Mutating a nanobody against a Bacillaceae RNase H type-1 domain-containing protein

Target sequence: MLEVYTDAATKGNPGPSAIAIVWKKDKQQEVMTEAIGTYSNHEAEFYAVERALQLSIEYYPHEILSFRSDSKVVVDTIEKNYTGNAQFQPYLARITQLADAVPYFFIKWIPEKQNGQADKLARQTLKDM

Starting nanobody, numbered sequentially along the chain: EVQLVESGGGVVQPGGSLRLSCVASRISYEFTFRAWYRQTPGNQRDWLATILLFAPSKYADSVKGRFTVSRDNAKNTVYLQMNSLRPEDTALYYCRDFAYGYWGQGTLVTVSS

Predicted complex (target, then binder):
């Protein structure tokens, strides 16, 4: 099982954005960051989950994925498999399709203080842009 | 700030071998995605291989079976072992660390008679 932490940072809303992804297993971790262009705050958080799923399918196709996000909007939307927000619907659709391609996918909300590494990586990536 | 230094490039005959090294000077992100790329003049960088922590490494079709990546975590170093080299492998070879998207300066490999 891989624990997957995601976060996003955005300069403005919408604005230039960056994401961070942290895979954790057996007291080891692997990180990735990416400058992603212009996103709103919430859209960048959705994209972080989508991108982490894409990479996990490509590199870790046989792992159970346990996602962590500090965005209640993202977690609630994915858990309900529903959004009335037209901006979020394309992300939810793609995330749902990607989740069907892995053995098991879970997502869990965590407080910001428990997502400090992903947050720091995303903010530093944005700052370095 | 992370600094990446590639080394091990040089001139080699067709059919020869070289081992490239990529050393990171910071250890804050001991286990990061690292990848090798190469570039010829006037072209974009081509992906060659990616080292993964929790899965076998991945390779581009053009180098599968000839190139092998490995990692020494104690030295924060990744390697590219290049075998059966051909003139078309002549390029500037780059290492990339994905923690902040850093690139090294590159090391030149020339394959010629």

All structures and outcomes here are computed by a structural model, and none has been measured.

Trial 1 mutates Leu52 to Pro and Phe54 to Leu, both in CDR2. The variant is predicted to perform far worse than the parent sequence, here the starting nanobody. Originally, Leu52 rests on target Tyr59, while Phe54 lies against target Leu2, Trp23, Lys24, Lys25, Gln28, Gln29 and Tyr60. The variant has no reliable placement. Proline may distort the loop, and leucine offers less surface than the ring.

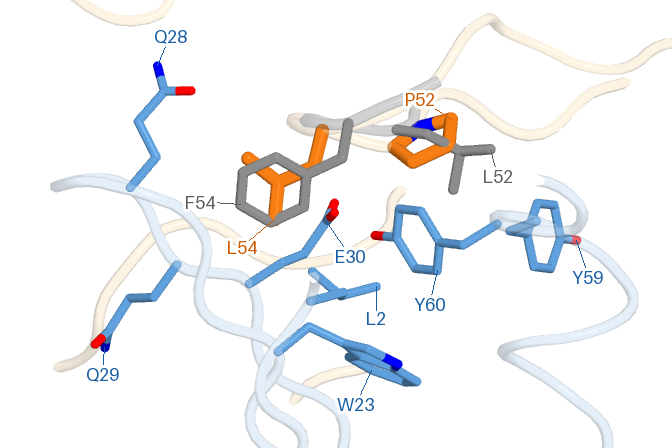
Leu52 to Pro and Phe54 to Leu near target Trp23, Tyr59 and Tyr60, with old side chains gray, new ones orange and target residues blue. In every panel, a dashed line is a polar contact in that particular model; the description keeps to bonds found in a majority of the models.

Trial 2 mutates Phe33 to Met in CDR1 and Tyr100 to Gly in CDR3. The pair improves the predicted grip on the target. Met33 keeps the ring's contacts with target Trp23, Glu30 and Tyr59, but not Met32. Gly100 gives up target Leu121 and Gln124 and adds a backbone-to-backbone hydrogen bond with target Thr33. Binder Phe31 gains a similar bond with target Val31, and binder Glu30 hydrogen-bonds to target Gln117. Less bulk may let the loops settle against the target strand. Both mutations enter the parent sequence.

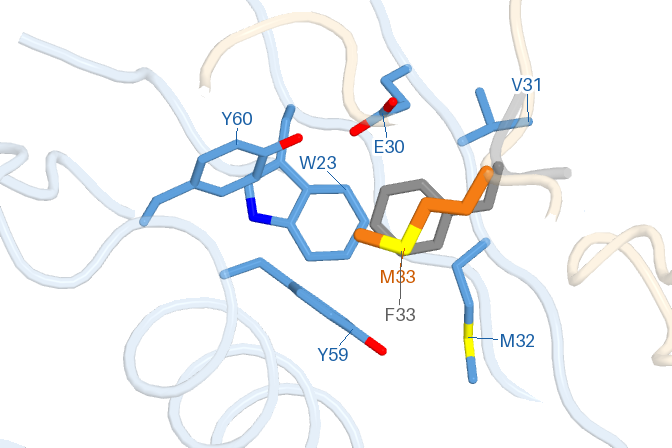
Phe33 to Met, with target Trp23, Glu30, Met32 and Tyr59.

Trial 3 mutates binder Glu30 to Gly in CDR1 and Leu53 to Val in CDR2. The model suggests that this hinders recognition of the target. Glycine loses the glutamate's hydrogen bond to target Gln117 and its packing on target Gln29 and Val31. Val53 keeps its backbone bond to target Glu30 but no longer reaches target Gln29. Either shortening could be responsible.

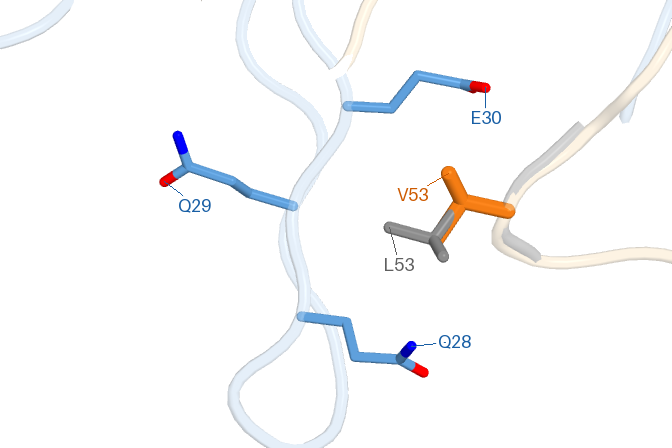
Leu53 to Val, with target Gln28, Gln29 and Glu30.

Trial 4 combines binder Glu30 to Gly with Phe54 to Leu. The predicted outcome, relative to the parent sequence, is a loss. Gly30 only grazes target Gln29. Leu54 still meets target Trp23 and Tyr60 but loses target Leu2, Lys24 and Lys25, apparently filling only part of the ring's site.

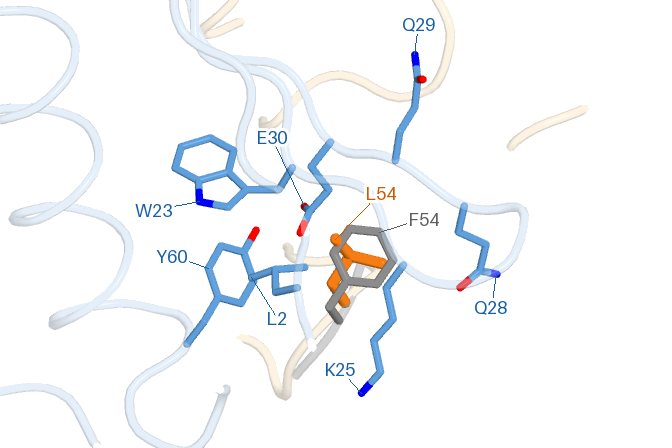
Phe54 to Leu, with target Leu2, Trp23, Lys25 and Tyr60.

Trial 5 mutates Phe54 to Leu and, in CDR3, Phe98 to Tyr. This form is predicted to perform worse than the parent sequence. Tyr98 keeps the backbone bond to target Thr33 and adds packing on target Met32. Leu54 gains a backbone bond to target Glu30 but sheds the same three contacts, and binder Leu53 loses packing on target Gln29 and Glu30. The cost probably lies in CDR2.

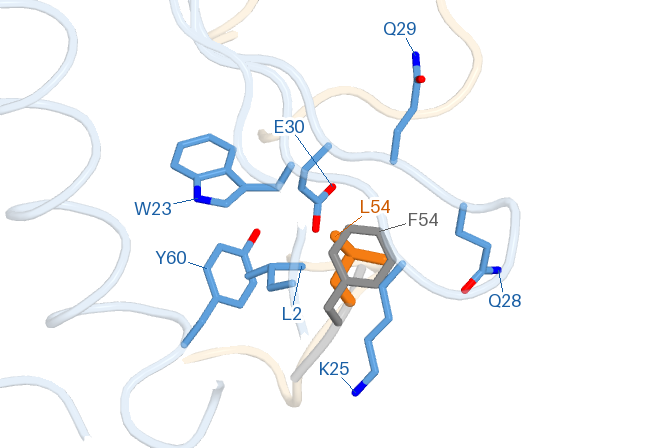
Phe54 to Leu, with target Leu2, Lys25, Gln29 and Glu30.

Trial 6 mutates Phe31 to Leu in CDR1 and Phe54 to Leu. Together they loosen the modelled grip. Leu31 touches target Gln29 but lacks the backbone bond that Phe31 makes with target Val31. Leu54 again covers less of its site, and binder Leu53 slips off target Gln28 and Gln29. A new hydrogen bond from binder Tyr29 to target Thr33 does not appear to compensate.

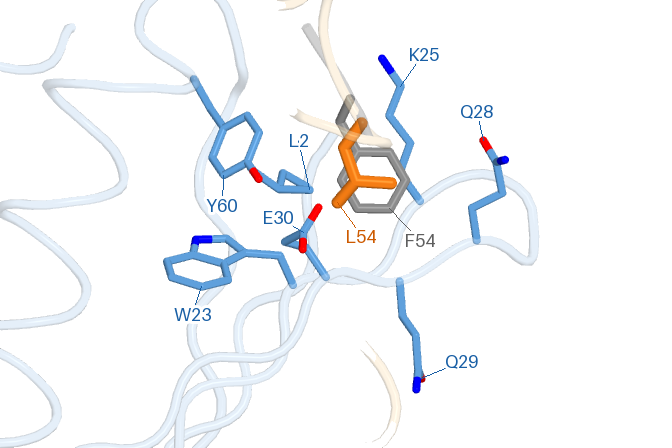
Phe54 to Leu, with target Trp23, Gln28, Gln29 and Tyr60.

Trial 7 mutates Phe54 to Val and, in CDR3, Ala99 to Leu. The model suggests that the pair severely hinders recognition. It finds no dependable binding position, so the new contacts are unknown. Valine is probably too short for the ring's site, and leucine may crowd the spot where Ala99 just brushes target Thr33.

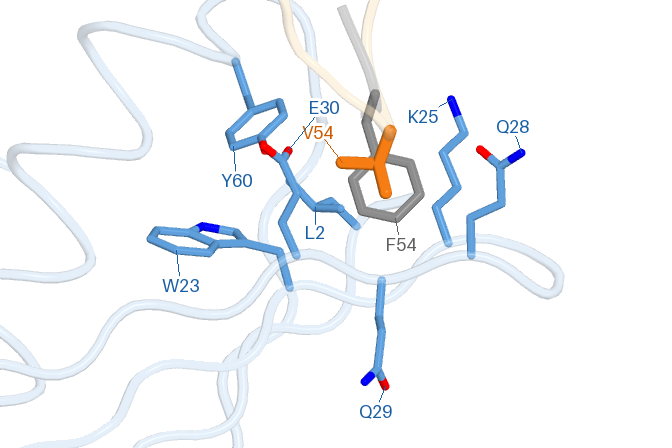
Phe54 to Val, with target Leu2, Trp23, Lys25 and Tyr60.

Trial 8 mutates Phe31 to Tyr and Phe98 to Tyr. The computed outcome is a gain over the parent sequence. Tyr31 keeps the backbone bond to target Val31, now lies against target Gln28 and Gln29, and hydrogen-bonds to Gln28. A ring with a hydroxyl suits these polar amides. Tyr98 simply retains the bond to target Thr33, so the contacts point to position 31, though neither mutation is tested alone. Both are carried forward.

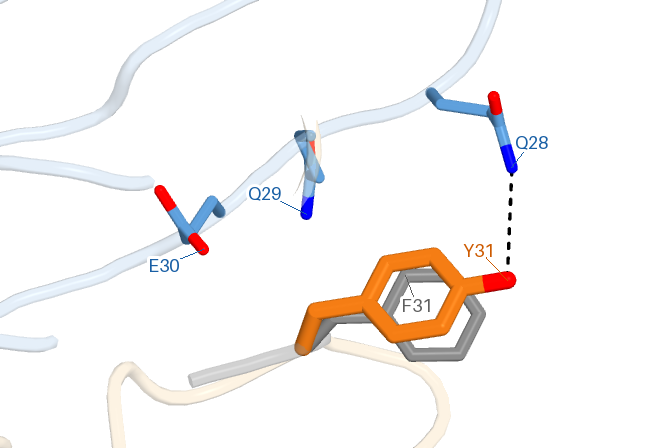
Phe31 to Tyr, with target Gln28, Gln29 and Glu30.

Trial 9 mutates Leu53 to Val and Phe54 to Leu. The variant is expected to perform worse than the parent sequence. Val53 loses target Gln29, Leu54 loses target Leu2, Lys24 and Lys25, and the hydrogen bond from binder Tyr31 to target Gln28 disappears. Shrinking CDR2 seems to unsettle CDR1 as well.

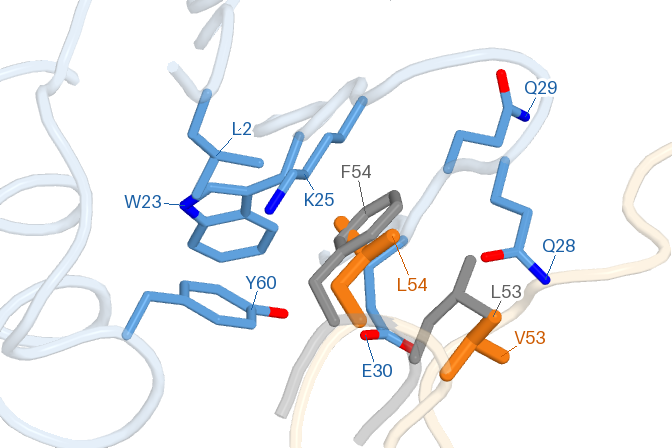
Leu53 to Val and Phe54 to Leu, with target Leu2, Lys25, Gln28 and Gln29.

Trial 10 mutates Phe54 to Asn and its neighbor Ala55 to Leu. The pair greatly weakens the predicted grip. No trustworthy complex emerges. Small, polar asparagine is likely a poor partner for target Leu2 and Trp23, and leucine may not fit where Ala55 sits against target Tyr60.

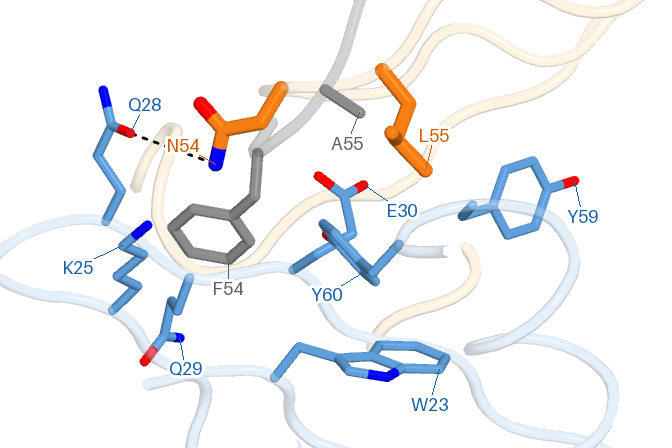
Phe54 to Asn and Ala55 to Leu, with target Trp23, Tyr59 and Tyr60.

Trial 11 mutates Phe54 to Met and Tyr98 to Arg. The model suggests that this strongly hinders recognition. Met54 reaches target Leu2 but misses target Lys24 and Lys25. Arg98 touches target Met32, loses the backbone bond to target Thr33 and brings its positive charge close to target Arg51. Repulsion plausibly adds to the cost of removing the ring at 54.

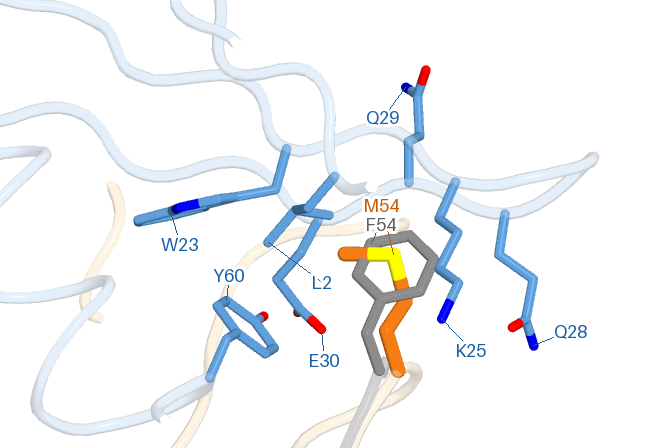
Phe54 to Met, with target Leu2, Trp23, Lys25 and Tyr60.

Trial 12 mutates Tyr31 to Gln and, in CDR2, Thr50 to Ala. The predicted result is a loss against the parent sequence. Gln31 keeps the backbone bond to target Val31 but loses the tyrosine's packing on target Gln28 and Gln29 and its hydrogen bond to Gln28. Ala50 sits against target Tyr59, which threonine only skims. Polarity without a ring seems insufficient at 31.

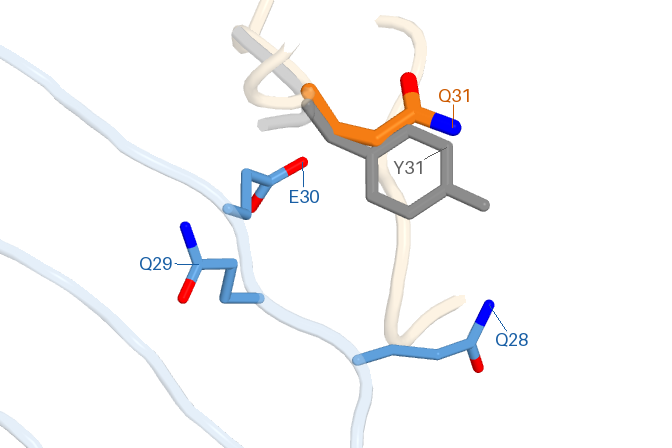
Tyr31 to Gln, with target Gln28, Gln29 and Glu30.

Trial 13 mutates Ala55 to Tyr and Tyr98 to Trp. This form is predicted to perform far worse than the parent sequence. The model cannot place it with confidence. Both side chains grow, so crowding is possible beside target Tyr60 or along the strand where Tyr98 bonds to target Thr33.

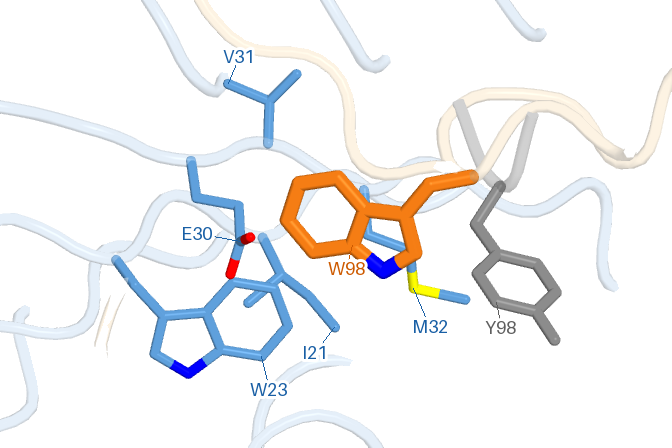
Tyr98 to Trp, laid onto the earlier design's pose, with target Ile21, Trp23, Val31 and Met32.

Trial 14 mutates binder Met33 to Leu and Tyr98 to Thr. These sharply loosen the modelled grip. Where methionine packs against target Trp23, Glu30 and Tyr59, leucine makes only glancing contact with target Trp23, Val31 and Tyr59. Thr98 adds hydrogen bonds to target Val31 and Thr33, and binder Arg71 forms a salt bridge with target Glu30, while binder Gly100 loses one bond to target Thr33. The polar gains apparently cannot replace snug packing at 33 or the ring at 98.

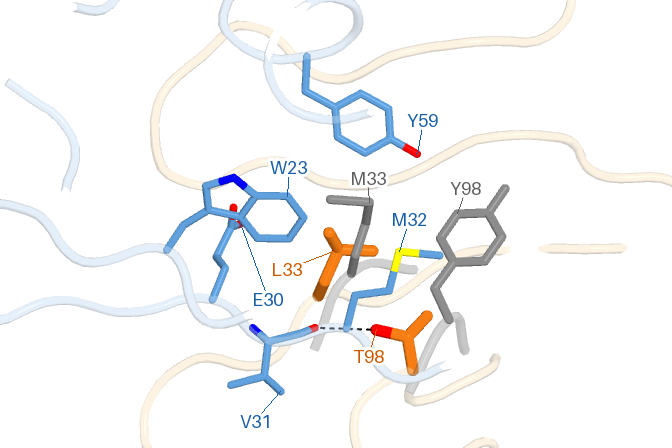
Met33 to Leu and Tyr98 to Thr, with target Trp23, Val31, Met32 and Tyr59.

Trial 15 combines Ala55 to Tyr with Tyr98 to Thr. The model suggests a severe drop in recognition. It yields no credible arrangement from which to read contacts. Every enlargement of Ala55 so far has this result, which hints at little room beside target Tyr60, although Thr98 also appears in a variant that fares badly with Ala55 intact.

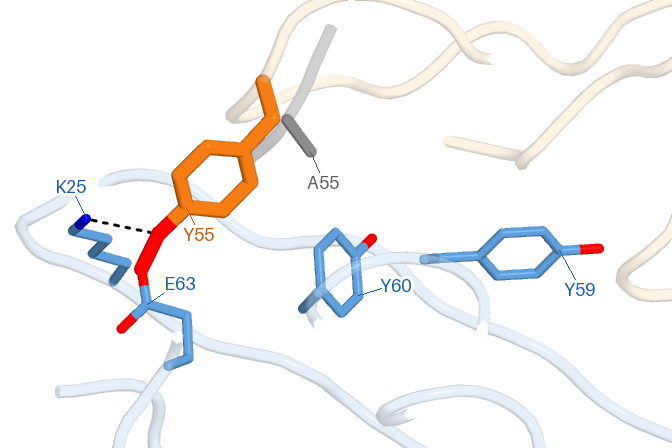
Ala55 to Tyr, with target Lys25, Tyr59, Tyr60 and Glu63.

Trial 16 mutates Thr32 to Ser in CDR1 and Lys58 to Leu in CDR2. The predicted outcome is a gain over the parent sequence. Ser32 makes lighter contact with target Val31 than threonine does. Leu58 gives up the lysine's hydrogen bond to the backbone of target Glu58 but stays against target Tyr59. A nonpolar side chain may suit that ring, but the contacts do not explain the gain. Both mutations are kept.

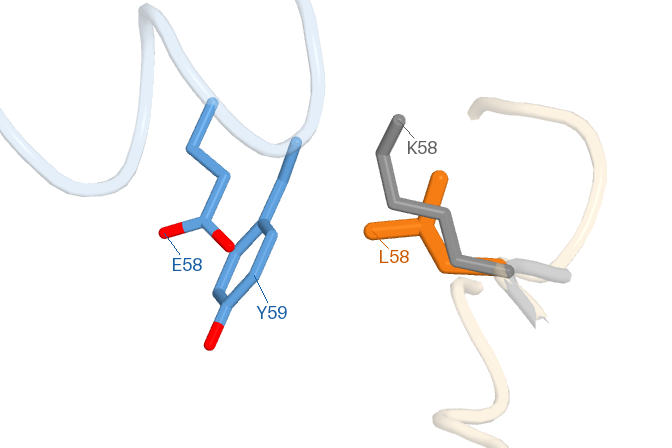
Lys58 to Leu, with target Glu58 and Tyr59.

The best design carries Phe31 to Tyr, Thr32 to Ser, Phe33 to Met, Lys58 to Leu, Phe98 to Tyr and Tyr100 to Gly. It is predicted to bind far better than the starting nanobody, with moderate confidence in the interface.

Final sequence: EVQLVESGGGVVQPGGSLRLSCVASRISYEYSMRAWYRQTPGNQRDWLATILLFAPSLYADSVKGRFTVSRDNAKNTVYLQMNSLRPEDTALYYCRDYAGGYWGQGTLVTVSS

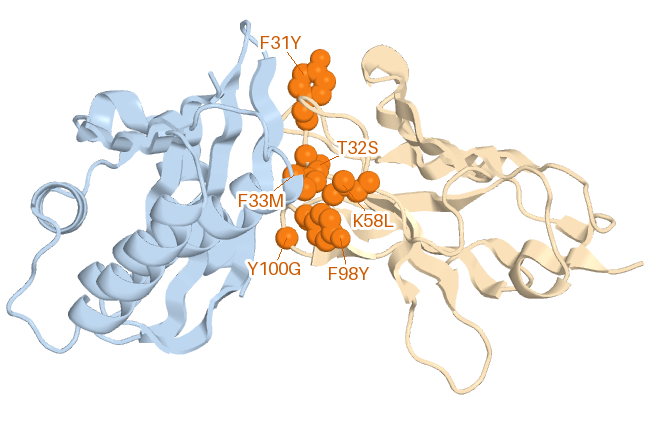
The final complex, with the target pale blue, the binder pale orange and side chains that differ from the start as orange spheres.

The predictions favor a binder that forms backbone hydrogen bonds with the target strand at Val31 and Thr33 and covers the neighboring Trp23, Tyr59 and Tyr60. Since mutations come in pairs, preferences at single positions are inferences.

In CDR2, the model favors the broad ring of Phe54, spanning target Leu2, Trp23, Lys24, Lys25 and Tyr60. It is flanked by Leu53, long enough to reach target Gln29, and a small Ala55, while leucines at 52 and 58 cover target Tyr59. In CDR1, it favors flexible Met33 against target Trp23 and Tyr59, and Tyr31 against target Gln29, although that tyrosine's bond to target Gln28 is absent from the final model. In CDR3, it favors an aromatic residue at 98, Tyr or Phe, and small residues at 99 and 100 beside target Thr33.

The predictions argue against replacing Phe54, enlarging Ala55, putting proline at 52, glycine at 30 or leucine at 33, and bringing a positive charge near target Arg51 from binder position 98.